A histidine on a helix of the Comamonadaceae chaperone NapD lay at the centre of the site studied here, between acidic residues on one side and a leucine on the other. Variants of a 117-residue nanobody (VHH) were compared against this surface, each made from the best design so far, called the parent. All structures and binding outcomes were computed predictions, and none was tested by experiment.

Target sequence: MADELHIASLVVHVLPQALDPVGQALTTMGPVQVHGTHPDGKLVVTLEGPSADFILDQVAHIRLIDGVLNVSLVYQHAEPRQLLNEGVSHD

Starting nanobody: QLQLVESGGGLVQAGGSLRLSCTASGSYKVAGWFRQGPGKEREFVASISRSRGTTYYVDSVKGRFTISRDNAKNTLYLQMNSLKSEDTAVYYCAAVWIRGNRGSLHWGKGTRVTVSS

The two are predicted to dock like this:
């Protein structure tokens, strides 16, 4: 469990007027990073955690943020935990 | 099909407390509470994950409301303390179920909370 880092990419679809407040809410959720936004109400985000179950918990929490219409998990993988030896490196 | 049944709403004086309950008929990943006050849009209040117990709150209720769950009863709770008139709303239980690569959102029918001054 603690030996792996799970990384996922999500597309978060929001009401266009909720783009900024949802983006801010996502940045307060710990291991969530917003990598891009589109004016039509899409945010591309990554998140990481200790397990696939943790990733799905976060997907479900994001779905409940005000203004979120849909959350799609578009990519997920696990890798050996590199953060302890090399520091955090996420694009 | 996931069903959500709320209870515990009622009339309470400002400064008082009330506990809402929501019983789910099936397994959820994350559940929470929303509310809709008179003439307002429905807003997020709080959420909790079933397995990990991770919680999130809207700023206006932090320190006053506590979300919790009892997994054996498949029930979530919202303890509301130090109630204010602006907390008057219909409170909706909501739950997210993972279906494939998506979170599917389900709603309860709501329970009314009125806070009198």
């Amino acid at each position: 469990m603690a030996d792996e880092l799970h990384i996922a990419s999500l597309v978060v679809h929001v009401l266009p007027q909720a783009l900024d407040p949802v983006g801010q809410a996502l940045t307060t959720m710990g291991p969530v990073q917003v990598h891009g936004t589109h004016p039509d109400g899409k945010l591309v985000v990554t998140l990481e955690g200790p397990s696939a179950d943790f990733i799905l918990d976060q997907v479900a929490h994001i779905r409940l943020i005000d203004g979120v219409l849909n959350v799609s998990l578009v990519y997920q993988h696990a890798e050996p935990r590199q953060l302890l030896n090399e520091g955090v490196s996420h694009d | 099909q996931l069903q959500l049944v709320e209870s515990g709403g009622g009339l309470v004086q400002a400064g008082g407390s009330l506990r809402l309950s929501c019983t789910a008929s099936g397994s959820y990943k994350v559940a929470g509470w929303f509310r809709q006050g008179p003439g307002k849009e429905r807003e997020f209040v709080a959420s909790i994950s079933r397995s990990r117990g991770t919680t999130y709150y809207v700023d206006s209720v932090k320190g006053r409301f506590t979300i919790s769950r009892d997994n054996a009863k498949n029930t979530l709770y919202l303890q509301m303390n130090s109630l204010k008139s602006e907390d008057t709303a219909v409170y909706y239980c909501a739950a997210v179920w993972i279906r494939g690569n998506r979170g599917s959102l389900h709603w309860g029918k709501g329970t009314r909370v009125t806070v009198s001054s």

Numbering is sequential along each chain and follows no antibody scheme. In the starting model, target His61 was surrounded by binder Val30, Ser47, Ser49 and Tyr56, while target Leu64 lay against binder Phe34, Phe44 and Val96.

## Round 1: Lys29→Arg

Lys29→Arg increased predicted affinity, and the variant became the parent. Like the lysine, the arginine formed salt bridges with target Asp53 and Asp57 and rested against Leu56, Asp57 and Ala60. Its broader guanidinium group may pair better with the carboxylates, although the unchanged contacts did not establish this.

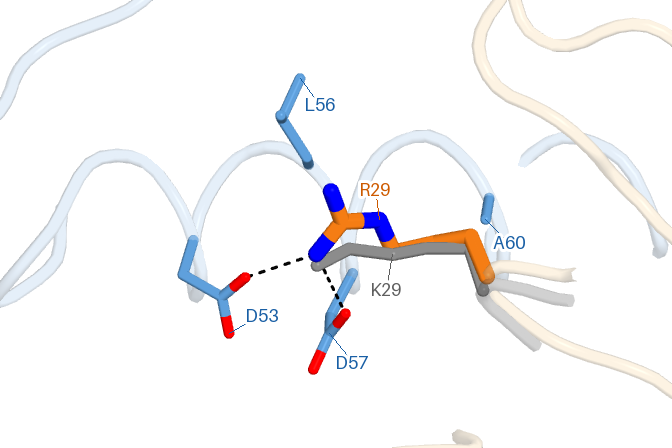
Lys29→Arg, with the old side chain in gray, the new one in orange, and target Asp53, Leu56, Asp57 and Ala60 in blue. In every panel, a dashed line is a polar contact in that particular model; the text goes by what most predictions agree on, which may be fewer bonds.

## Round 2: Ala31→Trp

Ala31→Trp scored about level with the parent and was not kept. Alanine and tryptophan both only grazed target Leu64, so the much larger side chain appeared to add nothing to the interface.

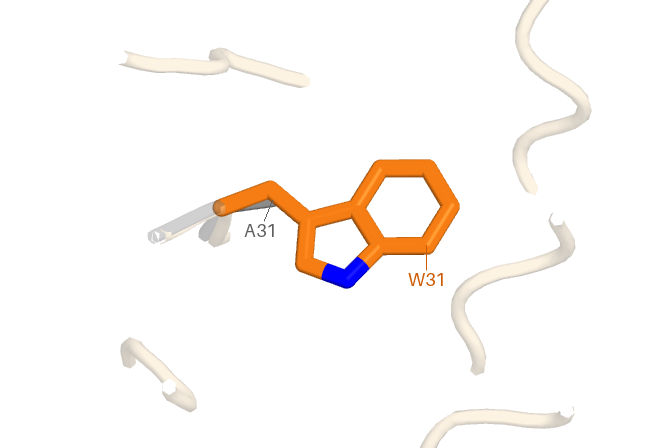
Ala31→Trp, with no target residue near enough to be drawn.

## Round 3: Tyr56→Asp

With Tyr56→Asp, predicted binding was far weaker. The tyrosine had lain against target Met29 and His61, whereas the variant could not be placed reliably on the target. Aspartate probably lacked the surface to cover these residues, and it also brought negative charge to an acidic site.

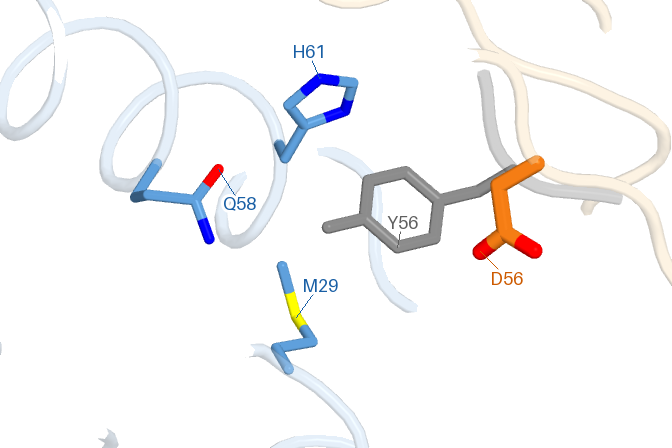
Tyr56→Asp laid onto the parent's pose, with target Met29, Gln58 and His61.

## Round 4: Asn101→Leu

Asn101→Leu decreased predicted affinity. The asparagine had touched target Leu73 and hydrogen-bonded to its backbone, including through a main-chain pairing, but leucine made no lasting contact. Binder Phe44 and Ile98 also lost contact with target Leu64 and Leu56, respectively, and binder Arg52 lost a salt bridge to Asp57. The cost may therefore have come from a wider loosening of the interface.

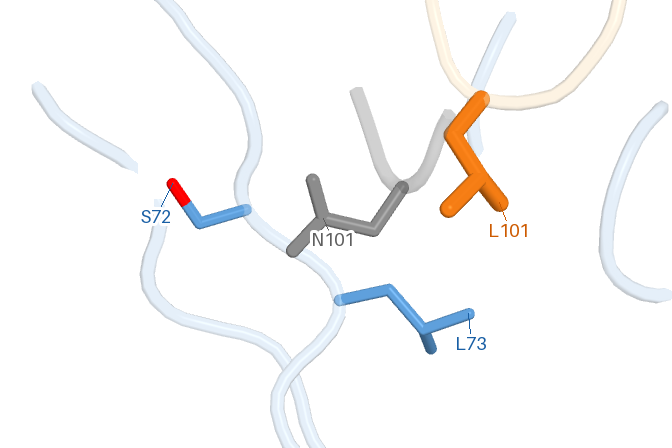
Asn101→Leu beside target Ser72 and Leu73.

## Round 5: Val96→Trp

Val96→Trp scored far below the parent. Valine had nestled among target Ala60, Arg63 and Leu64, and with tryptophan no dependable binding mode emerged. The indole was probably too large for the space against the helix.

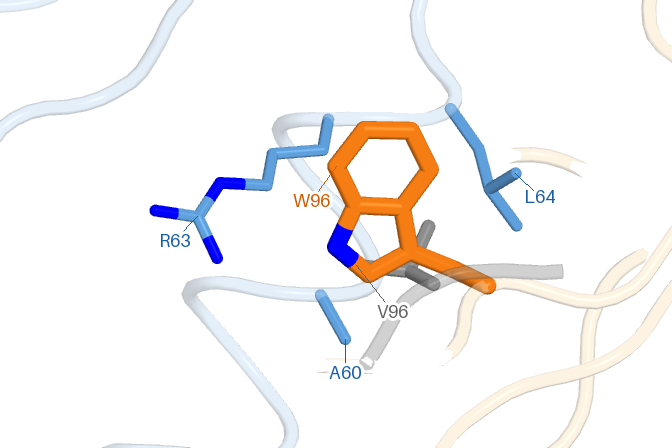
Val96→Trp with target Ala60, Arg63 and Leu64.

## Round 6: Arg29→Tyr

Arg29→Tyr was expected to reduce affinity sharply. Arginine had paired with target Asp53 and Asp57, while the tyrosine variant's position on the target was uncertain. A neutral ring cannot form those salt bridges, which likely accounted for the decline.

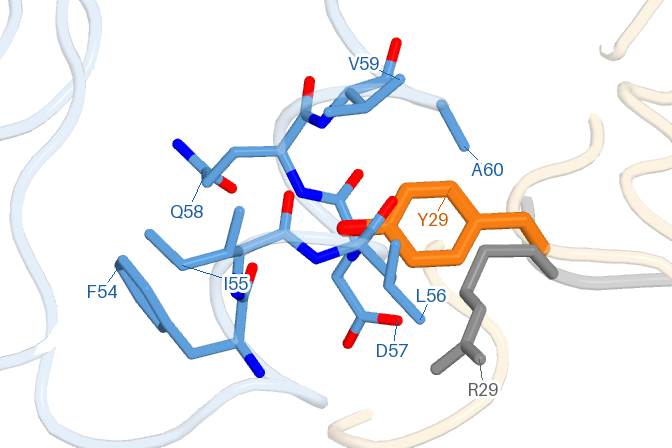
Arg29→Tyr laid onto the parent's pose, with the target segment from Phe54 to Ala60.

## Round 7: Gly103→Val

Predicted binding was stronger with Gly103→Val, which was carried forward. The glycine backbone had hydrogen-bonded to target Arg63, and valine instead packed against that residue. Binder Asn101 meanwhile lost its hydrogen bonds to the backbone of target Leu73. Added nonpolar contact, or a less flexible loop, may have outweighed these losses.

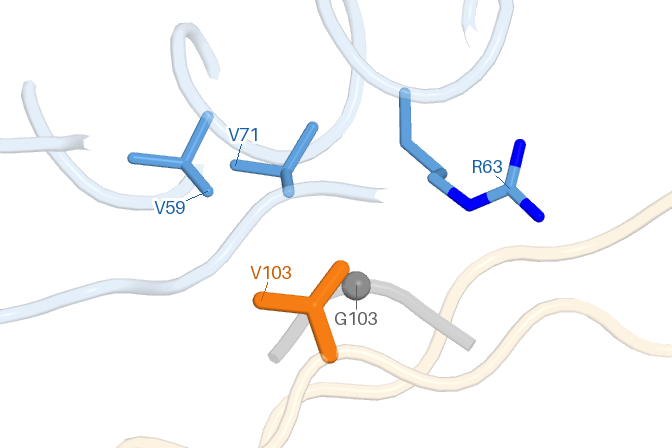
Gly103→Val with target Val59, Arg63 and Val71.

## Round 8: Val96→Leu

Val96→Leu greatly decreased predicted affinity. Valine's fit against target Ala60, Arg63 and Leu64 gave way to a complex that could not be modelled with confidence. Leucine is also hydrophobic and only one carbon larger, which suggested a strict requirement for size or branching.

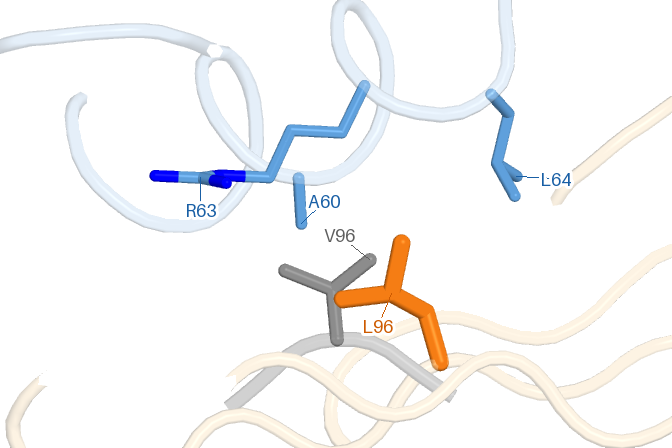
Val96→Leu beside target Ala60, Arg63 and Leu64.

## Round 9: Ile98→Arg

The Ile98→Arg variant scored far below the parent. Isoleucine had contacted target Leu56 and Val59, but arginine retained only Leu56. Placing a charge against this hydrophobic patch probably added to the cost of the lost packing.

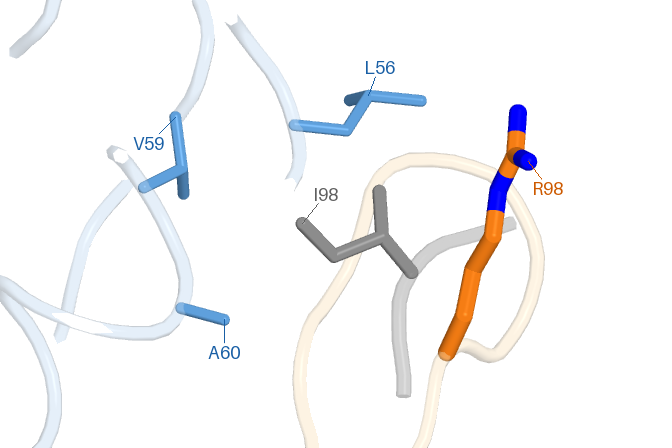
Ile98→Arg with target Leu56, Val59 and Ala60.

## Round 10: Ile98→Leu

Ile98→Leu left predicted affinity essentially unchanged, and the parent was retained. Leucine reached both target Leu56 and Val59, as isoleucine had. The patch thus seemed to favor an aliphatic partner without much regard to its branching.

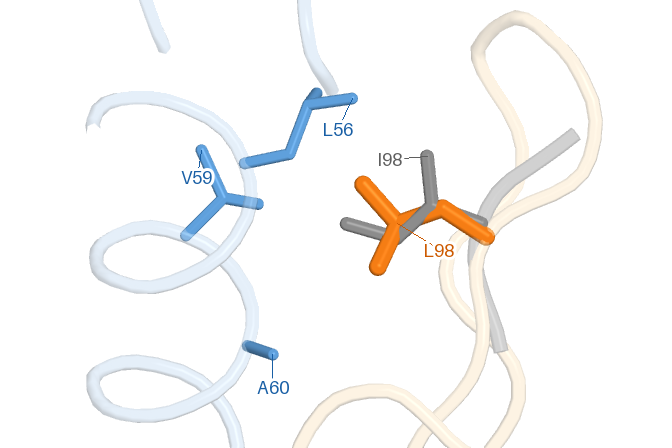
Ile98→Leu beside target Leu56, Val59 and Ala60.

## Round 11: Arg29→Glu

Arg29→Glu made predicted binding much weaker. The model gave no trustworthy arrangement of the two proteins once the partner of target Asp53 and Asp57 was replaced. In the parent's pose, glutamate would face those carboxylates, likely turning attraction into repulsion.

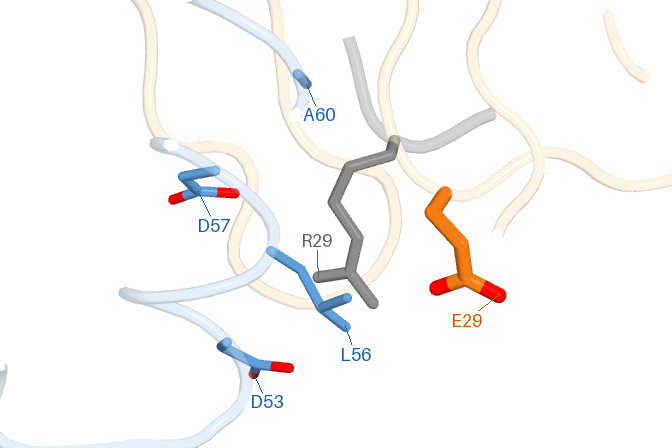
Arg29→Glu with target Asp53, Leu56, Asp57 and Ala60.

## Round 12: Arg29→Trp

Predicted affinity decreased steeply with Arg29→Trp. Arginine had combined its salt bridges with packing against target Leu56 and Ala60, whereas this variant had no well-defined placement. Taken with tyrosine and glutamate, the result implied that position 29 needed a positive charge and that bulk was no substitute.

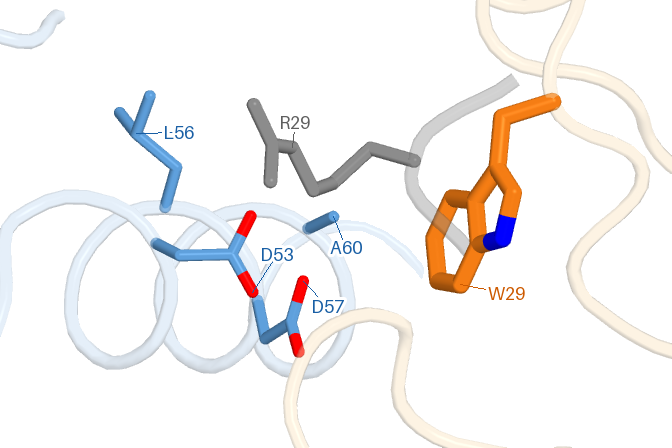
Arg29→Trp laid onto the parent's pose, with target Asp53, Leu56, Asp57 and Ala60.

## Round 13: Ser47→Thr

Ser47→Thr was expected to reduce affinity greatly. Serine had hydrogen-bonded to target His61, but threonine only brushed His61 and Leu64. The nanobody shifted, and its Arg52 came away from target Phe54. Because threonine retains a hydroxyl, the likely cause was its extra methyl group crowding a close polar contact.

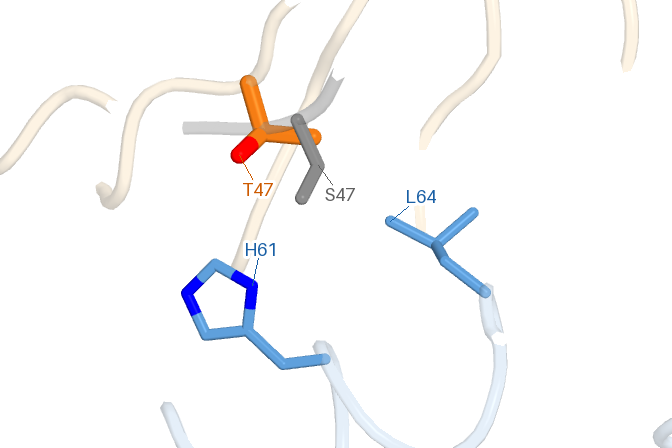
Ser47→Thr with target His61 and Leu64.

## Round 14: Asn101→Ile

With Asn101→Ile, predicted binding was about the same, so asparagine stayed. Its packing against target Leu73 dwindled to a marginal contact with isoleucine. Unlike the parent in round 4, this one already lacked the hydrogen bonds to Leu73, which may explain why a hydrophobic replacement was tolerated here.

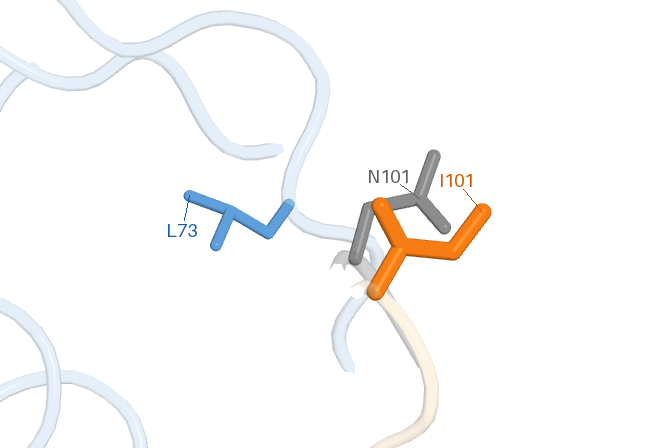
Asn101→Ile beside target Leu73.

## Round 15: Trp97→Thr

Trp97→Thr scored above the parent and was carried forward. Neither residue made persistent contact with the target, so the contacts did not explain the gain. An indirect effect on the neighbouring binder residues Val96 and Ile98 was one possibility.

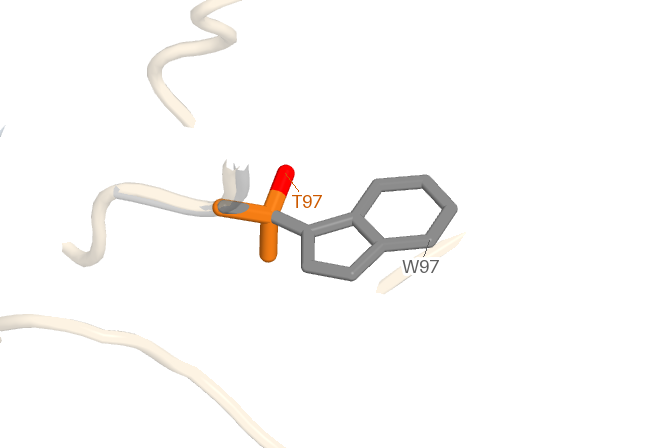
Trp97→Thr, with no target residue close enough to be shown.

## Round 16: Val30→Asn

Val30→Asn led to far weaker predicted binding. Valine had sat against target Ala60 and His61, while asparagine, in a shifted complex, merely skimmed Leu64. Binder Ser47 lost its hydrogen bond to His61, and binder Phe44 lost both its contact with Leu64 and its backbone hydrogen bond to target Asp66. A polar amide apparently could not replace the small hydrophobic group that helped seat the nanobody.

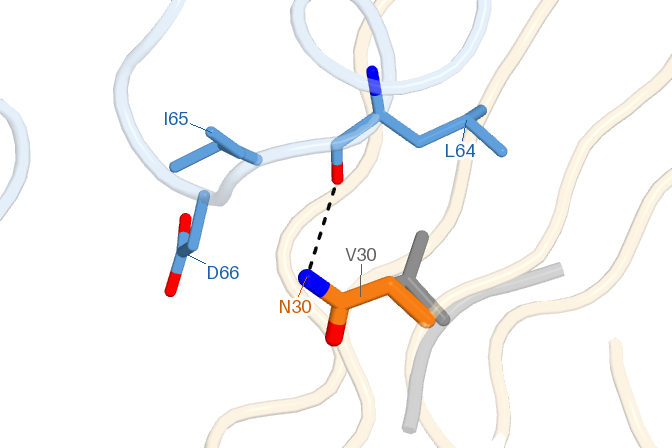
Val30→Asn, with the parent laid onto the variant's pose, near target Leu64, Ile65 and Asp66.

## Round 17: Val96→Tyr

Val96→Tyr caused a large decrease in predicted affinity. Without valine against target Ala60, Arg63 and Leu64, the model again failed to settle on a convincing complex. Tryptophan, leucine and tyrosine all exceed valine in size, so limited room was the simplest shared explanation.

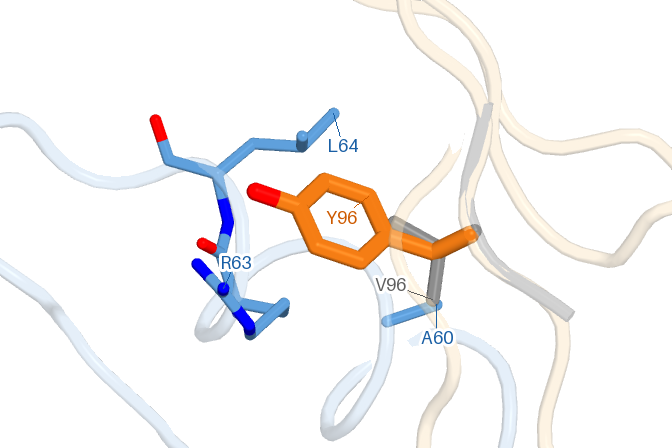
Val96→Tyr laid onto the parent's pose, with target Ala60, Arg63 and Leu64.

## Round 18: Tyr56→Phe

Tyr56→Phe scored on a par with the parent and was not adopted. Phenylalanine stayed against target His61 but gave up the contact with Met29. Set beside the aspartate variant, this suggested that the aromatic ring mattered more than the hydroxyl.

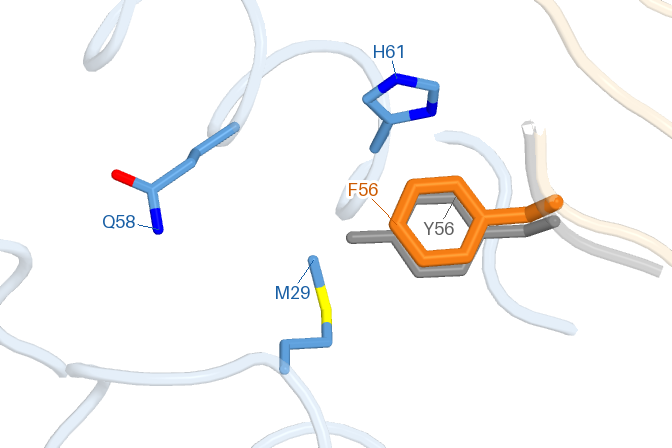
Tyr56→Phe with target Met29, Gln58 and His61.

## The best design and the preferences of the site

The best design carried Lys29→Arg + Trp97→Thr + Gly103→Val. It scored far above the starting nanobody, and its interface was predicted with confidence.

Final nanobody: QLQLVESGGGLVQAGGSLRLSCTASGSYRVAGWFRQGPGKEREFVASISRSRGTTYYVDSVKGRFTISRDNAKNTLYLQMNSLKSEDTAVYYCAAVTIRGNRVSLHWGKGTRVTVSS

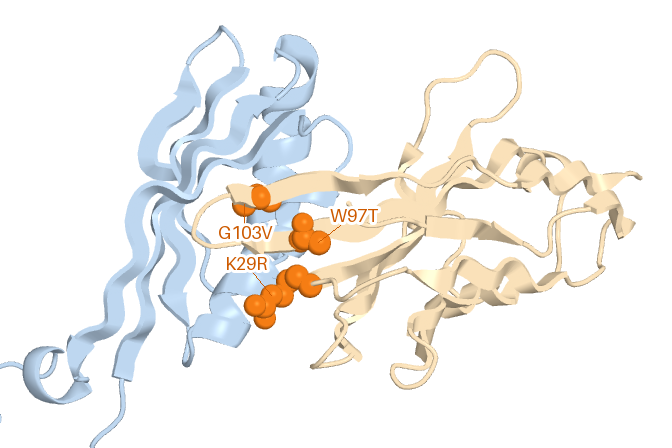
The final complex, with the target in pale blue, the binder in pale orange and the side chains that differ from the start as orange spheres.

At the acidic end of the site, the predictions favored a positive charge at binder position 29, with arginine ahead of lysine, facing target Asp53 and Asp57. Around target His61 they favored a compact hydrophobic Val30, a small hydrogen-bonding Ser47 and an aromatic ring at position 56. Elsewhere along the helix, they preferred binder Val96 against Ala60, Arg63 and Leu64, isoleucine or leucine at position 98 against Leu56 and Val59, and valine over glycine at position 103 against Arg63. Threonine was preferred to tryptophan at position 97, outside the direct contacts. Binder Phe34, Phe44, Ser49, Arg52 and Leu105 also met the target but were not varied.

By the same predictions, the binder changes to avoid were aromatic or acidic residues at 29, asparagine at 30, aspartate at 56, arginine at 98, and leucine at 101 where asparagine still hydrogen-bonded to the target. Extra bulk at 47 and 96 was also strongly disfavored, even when it amounted to a single carbon.